# Designing a nanobody against a DUF542 domain-containing protein

The target is a DUF542 domain-containing protein from Planctomycetota, and the binder is a nanobody. The structures and the binding outcomes described here are all computed predictions, not measurements.

Target sequence: MAMESPEADCDLDTSVPDWIIDHPETLCVFEEFGIDYSCGGKSLGYACDQQGIDKQLVLTALRQKIRTSTTAKRGKGDGDSPGQSH

Starting nanobody: QVQLQESGGGLVQAGDSLRLSCAASGRSFSDLDMGWFRQAPGKEREFVAASFSFPIYADSVKGRFTISRNNAKNTVYLQMNSLKPEDTAVYYCVAFELKINRGTGGLGMEQYWGQGTQVTVSS

The two are predicted to dock like this:
Amino acid sequence: MAMESPEADCDLDTSVPDWIIDHPETLCVFEEFGIDYSCGGKSLGYACDQQGIDKQLVLTALRQKIRTSTTAKRGKGDGDSPGQSH
Amino acid sequence: QVQLQESGGGLVQAGDSLRLSCAASGRSFSDLDMGWFRQAPGKEREFVAASFSFPIYADSVKGRFTISRNNAKNTVYLQMNSLKPEDTAVYYCVAFELKINRGTGGLGMEQYWGQGTQVTVSS
């Protein structure tokens, strides 16, 4: 009964491309923060430092995005989203 | 260019609530993402909450603090409930703006910081 899904927890040492490969929903978060994902090899932590963006802010945003997408996978309708804001 | 004015800080007792406000001027508020950071004496500045396309909270404040915004007033709020002495800090409002970085041709995140407001929570 312990065949739980492995922790798919990417962290600050995970490369930005690997975050997106493992969790395609995170692409929009990287775009929102202006973090370049087109070049391989940079860890999330390094990319945040290069941009001067707080690492915990970005890490938390990514993890919340993954969690939200996982809990919503049952519904196919897009009608449960709140109003548009940006 | 963007000017931020925090208010609402003060001295309170543990368990009390406070509501911080941050008004932005100089640019359209609807184009900016907003957030709050804090810095306690002798510690590094740390992330508290941010209002990007979805609200984001540090683990230490999740469930106690709520970020909200009023675009018509160009104001972001931080409602702080169940305050603890460890929440004592200077709280900074920050605005985030994506711009094209002409030096690299890529996107850069510009950040505009307020002056800070002191929150002190006594036991």

The starting design is modelled on a patch of the target made of helices and the loops beside them. Its CDR2 supplies much of the contact. Phe52 lies against the target's Glu32, Phe33 and Leu57, Ser53 hydrogen-bonds to Glu32, and Ile56 sits on Leu57, Thr60 and Ala61. In CDR3, Met109 covers the target's Phe33, and the side chain of Gln111 hydrogen-bonds to the backbone of Gly52. Framework residues Phe37 and Phe47 rest on the target's Asp54 and Leu57.

## Design 1: positions 33, 56, 57 and 96

Four replacements come together: tyrosine in place of Asp33 (CDR1), serine in place of Ile56 and asparagine in place of Tyr57 (both CDR2), and asparagine in place of Phe96 (CDR3). Asp33 sits near the target's Glu32, a like charge. Ile56 covers Leu57, Thr60 and Ala61, the backbone of Tyr57 hydrogen-bonds to Gln64, and Phe96 grazes Leu57.

This design ranks far lower than the start, which remains the best design so far. The model cannot place it reliably, so its new contacts are unknown. Losing greasy surface at 56 and 96 may contribute, but the four changes are not separated.

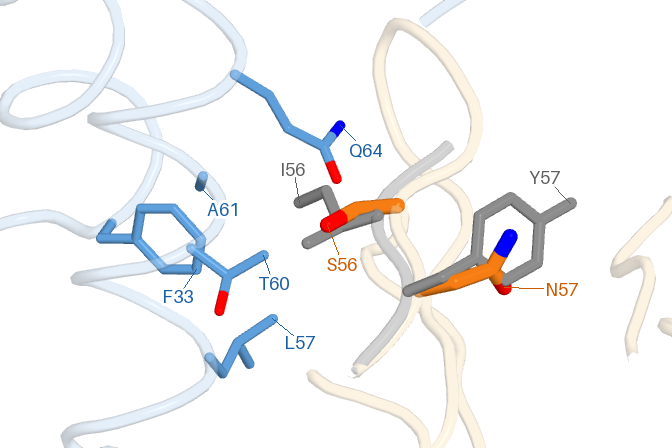
Serine in place of Ile56 and asparagine in place of Tyr57, laid onto the earlier pose, with old side chains gray, new ones orange and the target's Phe33, Leu57, Thr60, Ala61 and Gln64 blue. These views use one predicted model apiece and draw its polar contacts as dashes; only those that persist from model to model count as bonds in the text.

## Design 2: positions 30, 53, 57 and 109

Here the replacements are threonine for Ser30 (CDR1), alanine for Ser53 and phenylalanine for Tyr57 (CDR2), and valine for Met109 (CDR3). Ser30 has no steady contact. Ser53 hydrogen-bonds to the target's Glu32 through both backbone and side chain, Tyr57 bonds to Gln64 through its backbone, and Met109 lies on Phe33.

The set is predicted to be severely damaging, and the starting design stays in front. No dependable pose emerges. Alanine cannot make the side-chain hydrogen bond of Ser53, a plausible part of the loss, though not an isolated one.

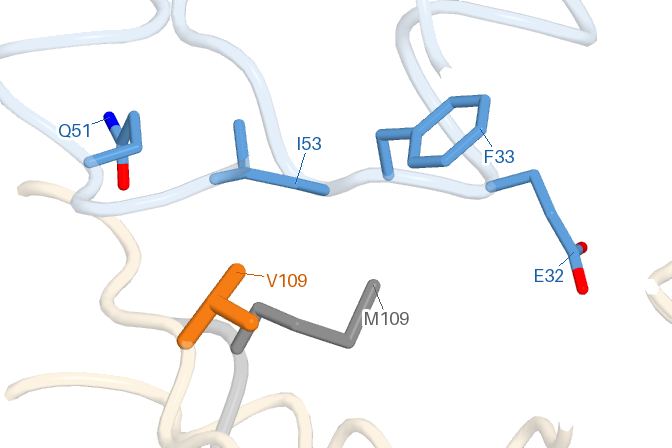
Valine in place of Met109, near the target's Glu32, Phe33, Gln51 and Ile53.

## Design 3: positions 54 and 96

Methionine takes the place of Phe54 in CDR2, and tyrosine the place of Phe96 in CDR3. Phe54 rests on the target's Ala61 and Lys65, while Phe96 only skims Leu57.

By the score this pair is far inferior, and neither replacement is kept. The predicted placement is too uncertain to show what the new side chains touch. Both edits alter aromatic residues at the interface, but the contacts do not say which one matters.

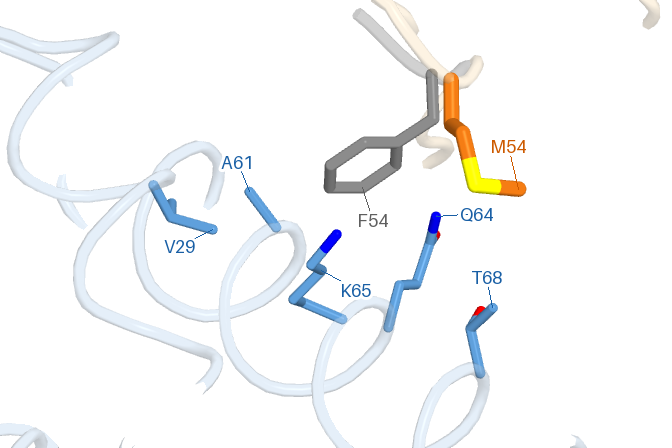
Methionine in place of Phe54, laid onto the earlier pose, with the target's Val29, Ala61, Gln64, Lys65 and Thr68.

## Design 4: position 109

There is a single replacement, lysine in place of Met109, the CDR3 residue that covers the target's Phe33.

It ranks far lower, so Met109 stays. The model gives no trustworthy position for the lysine. With nothing else changed, the drop belongs to this edit, probably because a charged side chain is a poor substitute for a greasy one against Phe33.

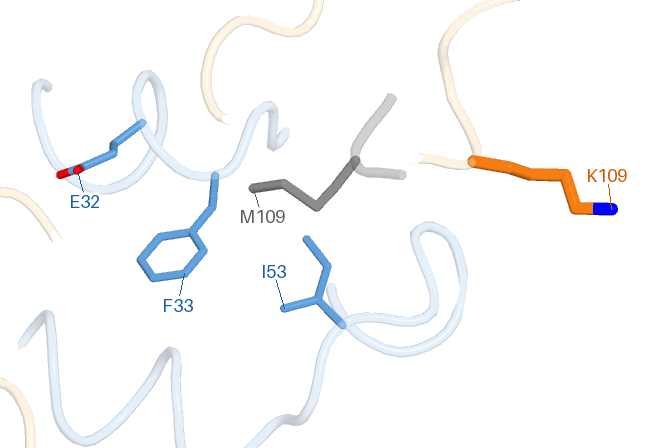
Lysine in place of Met109, laid onto the earlier pose, with the target's Glu32, Phe33 and Ile53.

## Design 5: positions 102 and 107

Two CDR3 replacements are made: proline in place of Arg102, which has no steady contact, and threonine in place of Leu107, which lightly touches the target's Gly34 and Gln51.

This design ranks higher and becomes the best design so far, carrying both Pro102 and Thr107 forward. The threonine side chain now hydrogen-bonds to the backbone of Gly34, and binder Phe47 also settles on Thr60. Pro102 still touches nothing steadily. The new polar contact may help, but the two edits are not tested apart.

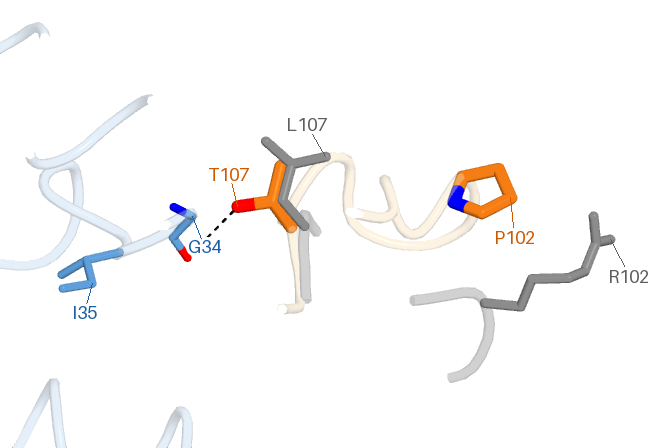
Threonine in place of Leu107 and proline in place of Arg102, with the target's Gly34 and Ile35.

## Design 6: positions 52, 53, 56 and 57

Four CDR2 residues change at once: tyrosine for Phe52, arginine for Ser53, glycine for Ile56 and serine for Tyr57. Phe52 covers the target's Glu32, Phe33 and Leu57, Ser53 hydrogen-bonds to Glu32, Ile56 packs against Leu57, Thr60 and Ala61, and Tyr57 lightly touches Thr60 and Gln64.

The outcome is a steep fall in rank, and all four are dropped. The complex is no longer modelled with confidence. Glycine at 56 has no side chain to cover the target, which may be one cause among several.

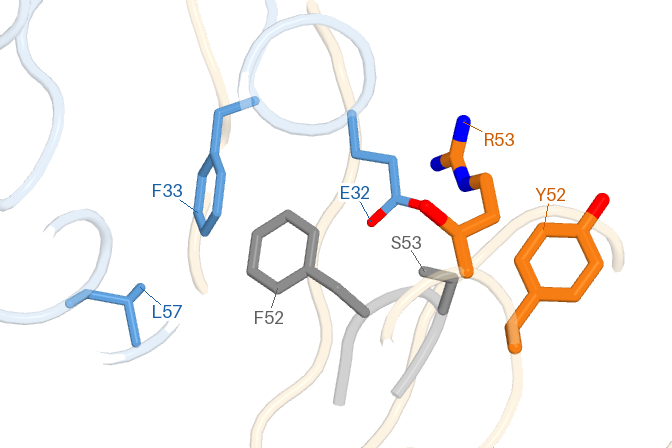
Arginine in place of Ser53 and tyrosine in place of Phe52, with the target's Glu32, Phe33 and Leu57.

## Design 7: positions 54 and 109

Methionine replaces Phe54 (CDR2) and glutamine replaces Met109 (CDR3). In the best design so far, Phe54 reaches the target's Val29, Ala61, Gln64 and Lys65, and Met109 covers Phe33, Gln51 and Ile53.

Together they are predicted to be highly damaging, so both original residues remain. The new contacts cannot be read from so uncertain a model. Glutamine is more polar than methionine and may suit Phe33 and Ile53 less well, but the loss could equally come from position 54.

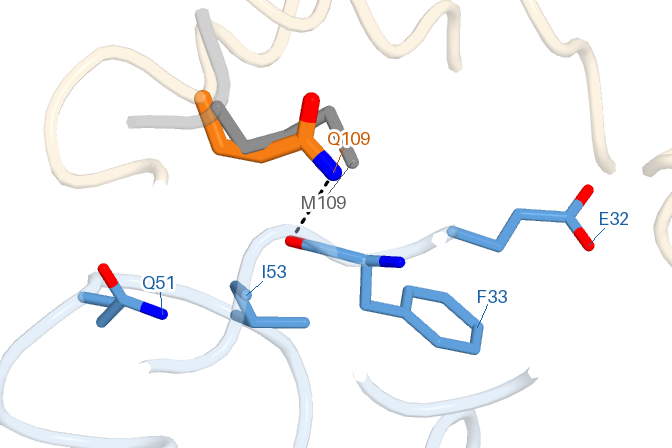
Glutamine in place of Met109, with the target's Glu32, Phe33, Gln51 and Ile53.

## Design 8: position 98

Only one residue changes: phenylalanine in place of Leu98, a CDR3 side chain resting on the target's Gly34.

The design ranks lower, and Leu98 is retained. Phenylalanine has no steady contact with the target here. The lost contact with Gly34 is a likely reason, perhaps because the larger ring is not accommodated in this setting.

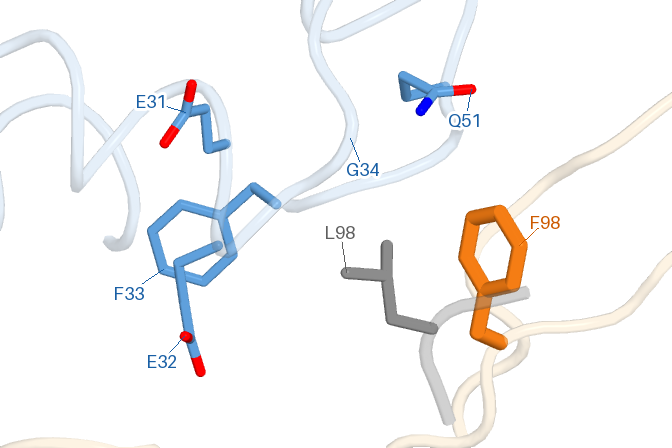
Phenylalanine in place of Leu98, with the target's Glu31, Glu32, Phe33, Gly34 and Gln51.

## Design 9: position 33

Lysine takes the place of Asp33 in CDR1, the acidic residue close to the target's acidic Glu32.

This single replacement is predicted to be advantageous, and Lys33 joins the best design so far. It lies against Glu32 and forms a salt bridge with it. Exchanging a like charge for an opposite one probably explains the gain.

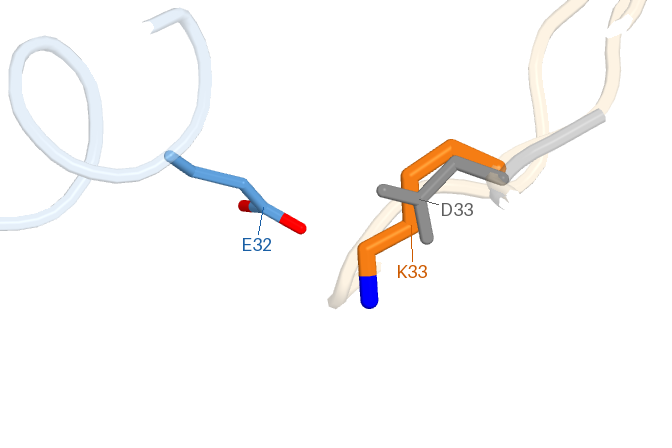
Lysine in place of Asp33, with the target's Glu32.

## Design 10: positions 54, 57, 98 and 109

The replacements are leucine for Phe54, phenylalanine for Tyr57, phenylalanine for Leu98 and leucine for Met109. Phe54 covers the target's Val29, Ala61 and Lys65; Tyr57 bonds to Gln64 through its backbone; Leu98 brushes Glu31, Glu32, Phe33 and Gly34; Met109 sits on Phe33 and Ile53.

By the score this group is far inferior, and none of it is kept. Phe98 gains packing on Phe33, but Leu109 keeps only Ile53, Leu54 merely grazes Gln64, and the backbone bond at 57 disappears. Lys33 also loses its packing on Glu32. The smaller side chain at 54 may cover less surface, though no single edit can be blamed.

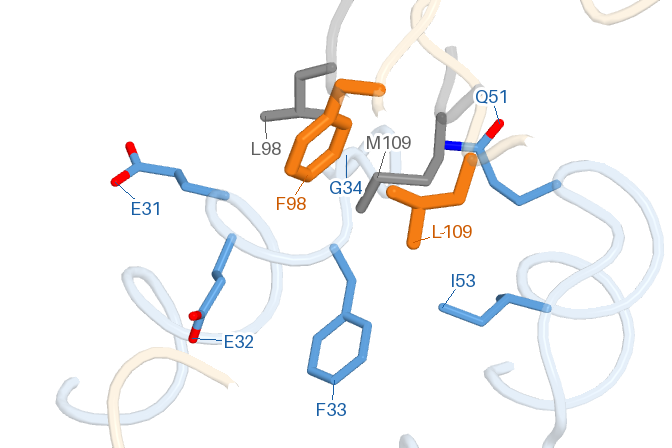
Leucine in place of Met109 and phenylalanine in place of Leu98, with the target's Glu31, Glu32, Phe33, Gly34, Gln51 and Ile53.

## Design 11: positions 98 and 109

Phenylalanine in place of Leu98 is paired with glutamine in place of Met109. Leu98 lightly touches the target's Glu31, Glu32, Phe33 and Gly34, and Met109 covers Phe33 and Ile53.

The pair ranks far lower and is set aside. Phe98 packs on Phe33, while Gln109 holds only Ile53. Thr107 gains a backbone hydrogen bond to Gln51, but Lys33 no longer packs on Glu32, nor Phe54 on Lys65. The polar glutamine may be the weaker partner for Phe33, an inference this pairing cannot confirm.

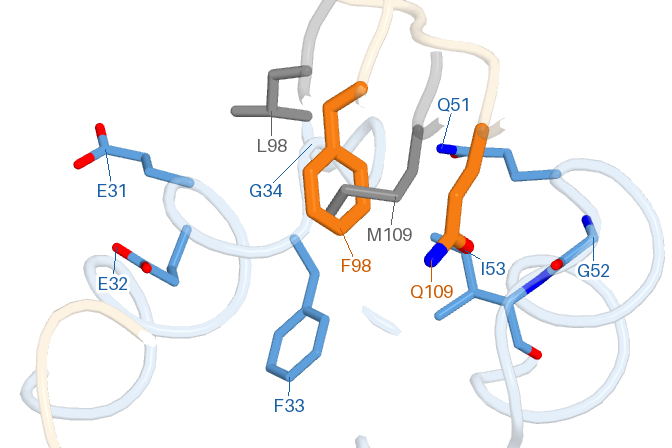
Glutamine in place of Met109 and phenylalanine in place of Leu98, with the target's Glu31, Glu32, Phe33, Gly34, Gln51, Gly52 and Ile53.

## Design 12: position 56

Tryptophan alone replaces Ile56, the CDR2 residue set against the target's Leu57, Thr60 and Ala61.

It is predicted to be very damaging, and Ile56 stays. The model loses its confident placement of the binder. Tryptophan is greasy but much larger than isoleucine, so excess bulk is the likely problem.

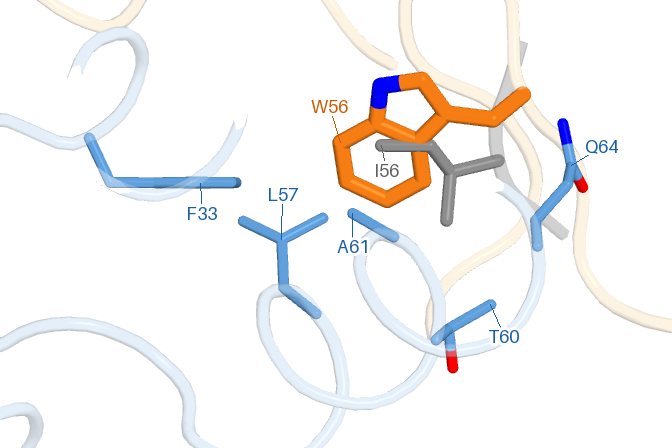
Tryptophan in place of Ile56, with the target's Phe33, Leu57, Thr60, Ala61 and Gln64.

## Design 13: positions 54, 56, 96 and 107

Tyrosine replaces Phe54, valine replaces Ile56, tryptophan replaces Phe96 and aspartate replaces Thr107. The old residues touch, in turn, the target's Val29, Ala61 and Lys65; Leu57, Thr60 and Ala61; Leu57; and, lightly, Gly34 and Gln51.

This combination is far inferior by the score, leaving the best design so far unchanged. Its pose is too doubtful to yield contacts. Several interface residues change size or polarity together, so the cause stays open.

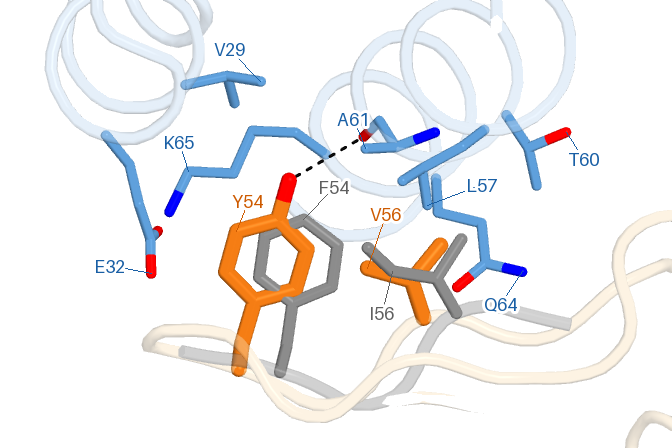
Valine in place of Ile56 and tyrosine in place of Phe54, with the target's Val29, Glu32, Leu57, Thr60, Ala61, Gln64 and Lys65.

## Design 14: positions 57 and 98

Arginine in place of Tyr57 is combined with phenylalanine in place of Leu98. Tyr57 bonds to the target's Gln64 through its backbone, and Leu98 brushes Glu31, Glu32, Phe33 and Gly34.

The design ranks lower, and both replacements are discarded. Arg57 preserves the backbone bond, and Phe47 gains contacts with Gln56, including a backbone hydrogen bond. Against that, Phe98 only grazes Gly34, Phe54 leaves Val29, and Lys33 loses its salt bridge with Glu32. That lost charge pairing may weigh on the result.

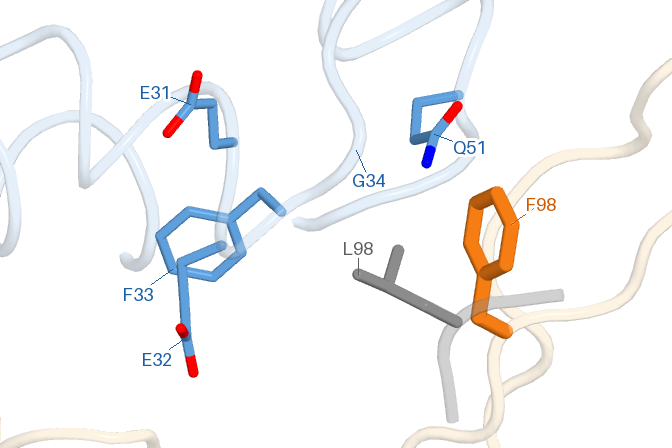
Phenylalanine in place of Leu98, with the target's Glu31, Glu32, Phe33, Gly34 and Gln51.

## Design 15: position 107

Isoleucine replaces Thr107, which lightly touches the target's Gly34 and Gln51 from CDR3.

The replacement is predicted to be tolerated, with a rank about equal to before, so Thr107 is kept. Isoleucine packs on Gly34. That greasy contact apparently brings no clear net benefit.

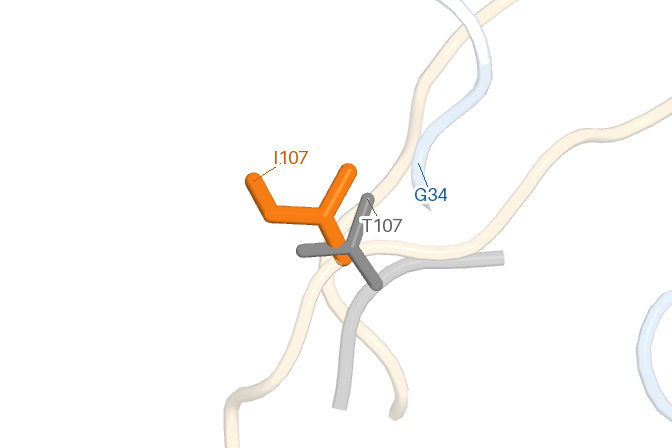
Isoleucine in place of Thr107, with the target's Gly34.

## Design 16: positions 55, 98, 106 and 108

Leucine replaces Pro55 (CDR2), and three CDR3 residues change: phenylalanine for Leu98, leucine for Gly106 and arginine for Gly108. Pro55 bonds to the target's Gln64 through its backbone, Leu98 brushes Glu31, Glu32, Phe33 and Gly34, Gly106 has no steady contact, and Gly108 lightly touches Gln51.

The group ranks higher, and all four replacements enter the best design so far. Leu55 keeps the backbone bond, Phe98 packs on Phe33, and Leu106 covers Asp36, Gln50 and Gln51, while Arg108 still only skims Gln51. Binder Asp59 gains a salt bridge with Arg67, although Met109 leaves Phe33. The added side chain at 106 may help by covering more of the target, but credit cannot be divided.

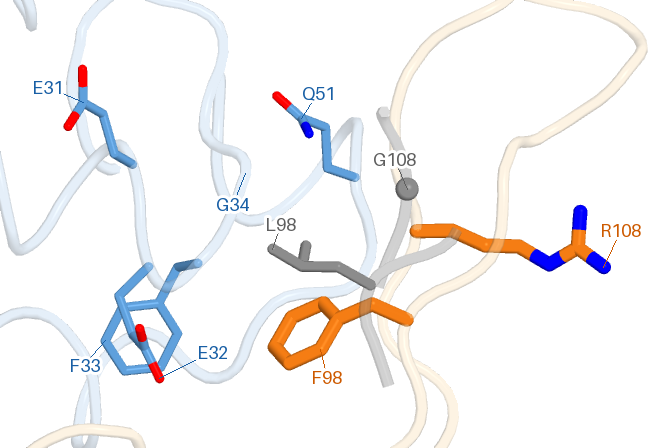
Phenylalanine in place of Leu98 and arginine in place of Gly108, with the target's Glu31, Glu32, Phe33, Gly34 and Gln51.

## Design 17: position 33

Histidine replaces Lys33, the CDR1 residue in a salt bridge with the target's Glu32.

The rank is essentially unchanged, and Lys33 remains. His33 only grazes Glu32; elsewhere, Met109 gains packing on Leu57 while Ile56 loses it. Relief from the original like charge may therefore matter as much as the salt bridge itself.

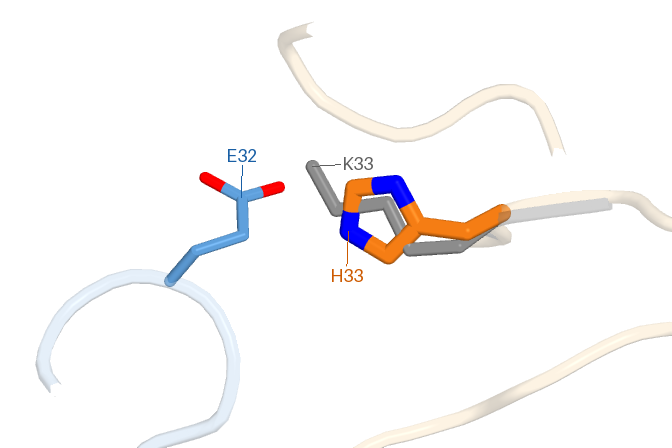
Histidine in place of Lys33, with the target's Glu32.

## Design 18: position 107

Isoleucine again replaces Thr107, which now packs on the target's Gly34 and bonds to Gln51 through its backbone.

Once more the change is neutral by the score, and Thr107 stays. Isoleucine keeps the backbone bond but not the steady packing on Gly34. A bond made by the backbone can survive a side-chain change, which fits the small effect.

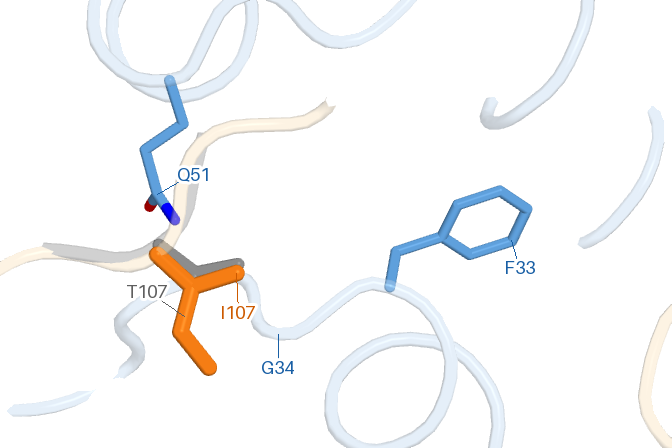
Isoleucine in place of Thr107, with the target's Phe33, Gly34 and Gln51.

## What this target wants from a binder

The overall best is the design with Lys33, Leu55, Phe98, Pro102, Leu106, Thr107 and Arg108. It ranks far higher than the start, with moderate confidence in its predicted interface.

Final nanobody: QVQLQESGGGLVQAGDSLRLSCAASGRSFSDLKMGWFRQAPGKEREFVAASFSFLIYADSVKGRFTISRNNAKNTVYLQMNSLKPEDTAVYYCVAFEFKINPGTGLTRMEQYWGQGTQVTVSS

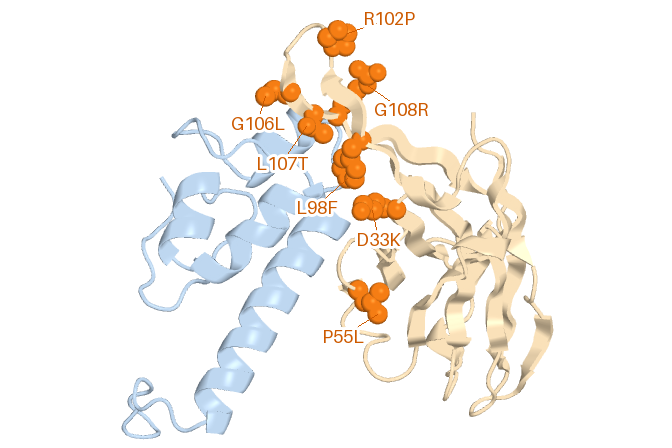
The whole final complex, with the target pale blue, the binder pale orange and the side chains that differ from the start shown as orange spheres.

The predictions favor a greasy CDR2 surface against the target's helices. Phe52 and Phe54 are best kept as phenylalanine, though their replacements were only tried in groups. Position 56 seems to want a mid-sized greasy side chain: tryptophan alone is predicted to be very damaging, and the serine, glycine and valine designs also rank far lower, with other changes present. Ser53 is worth keeping for its hydrogen bonds to Glu32, again without an isolated test.

In CDR3, Met109 is the clearest residue to preserve. Lysine alone ranks far lower there, and so does every design with valine, glutamine or leucine, though never in isolation. Phe96 also looks worth keeping. Phe98 depends on its surroundings: it ranks lower alone in an earlier design but belongs to the best one. Leu106 offers extra modelled cover, while position 107 accepts threonine or isoleucine.

Near the target's Glu32, avoid an acidic residue at position 33; lysine is favored and histidine is about as good. Asp59 facing Arg67 follows the same charge logic, though it was never varied. Tyr57 and Leu55 meet Gln64 through their backbones, so their side chains may have more freedom, but every change at 57 came in a group that ranks lower. The predictions favor holding the greasy core and changing one residue at a time around it.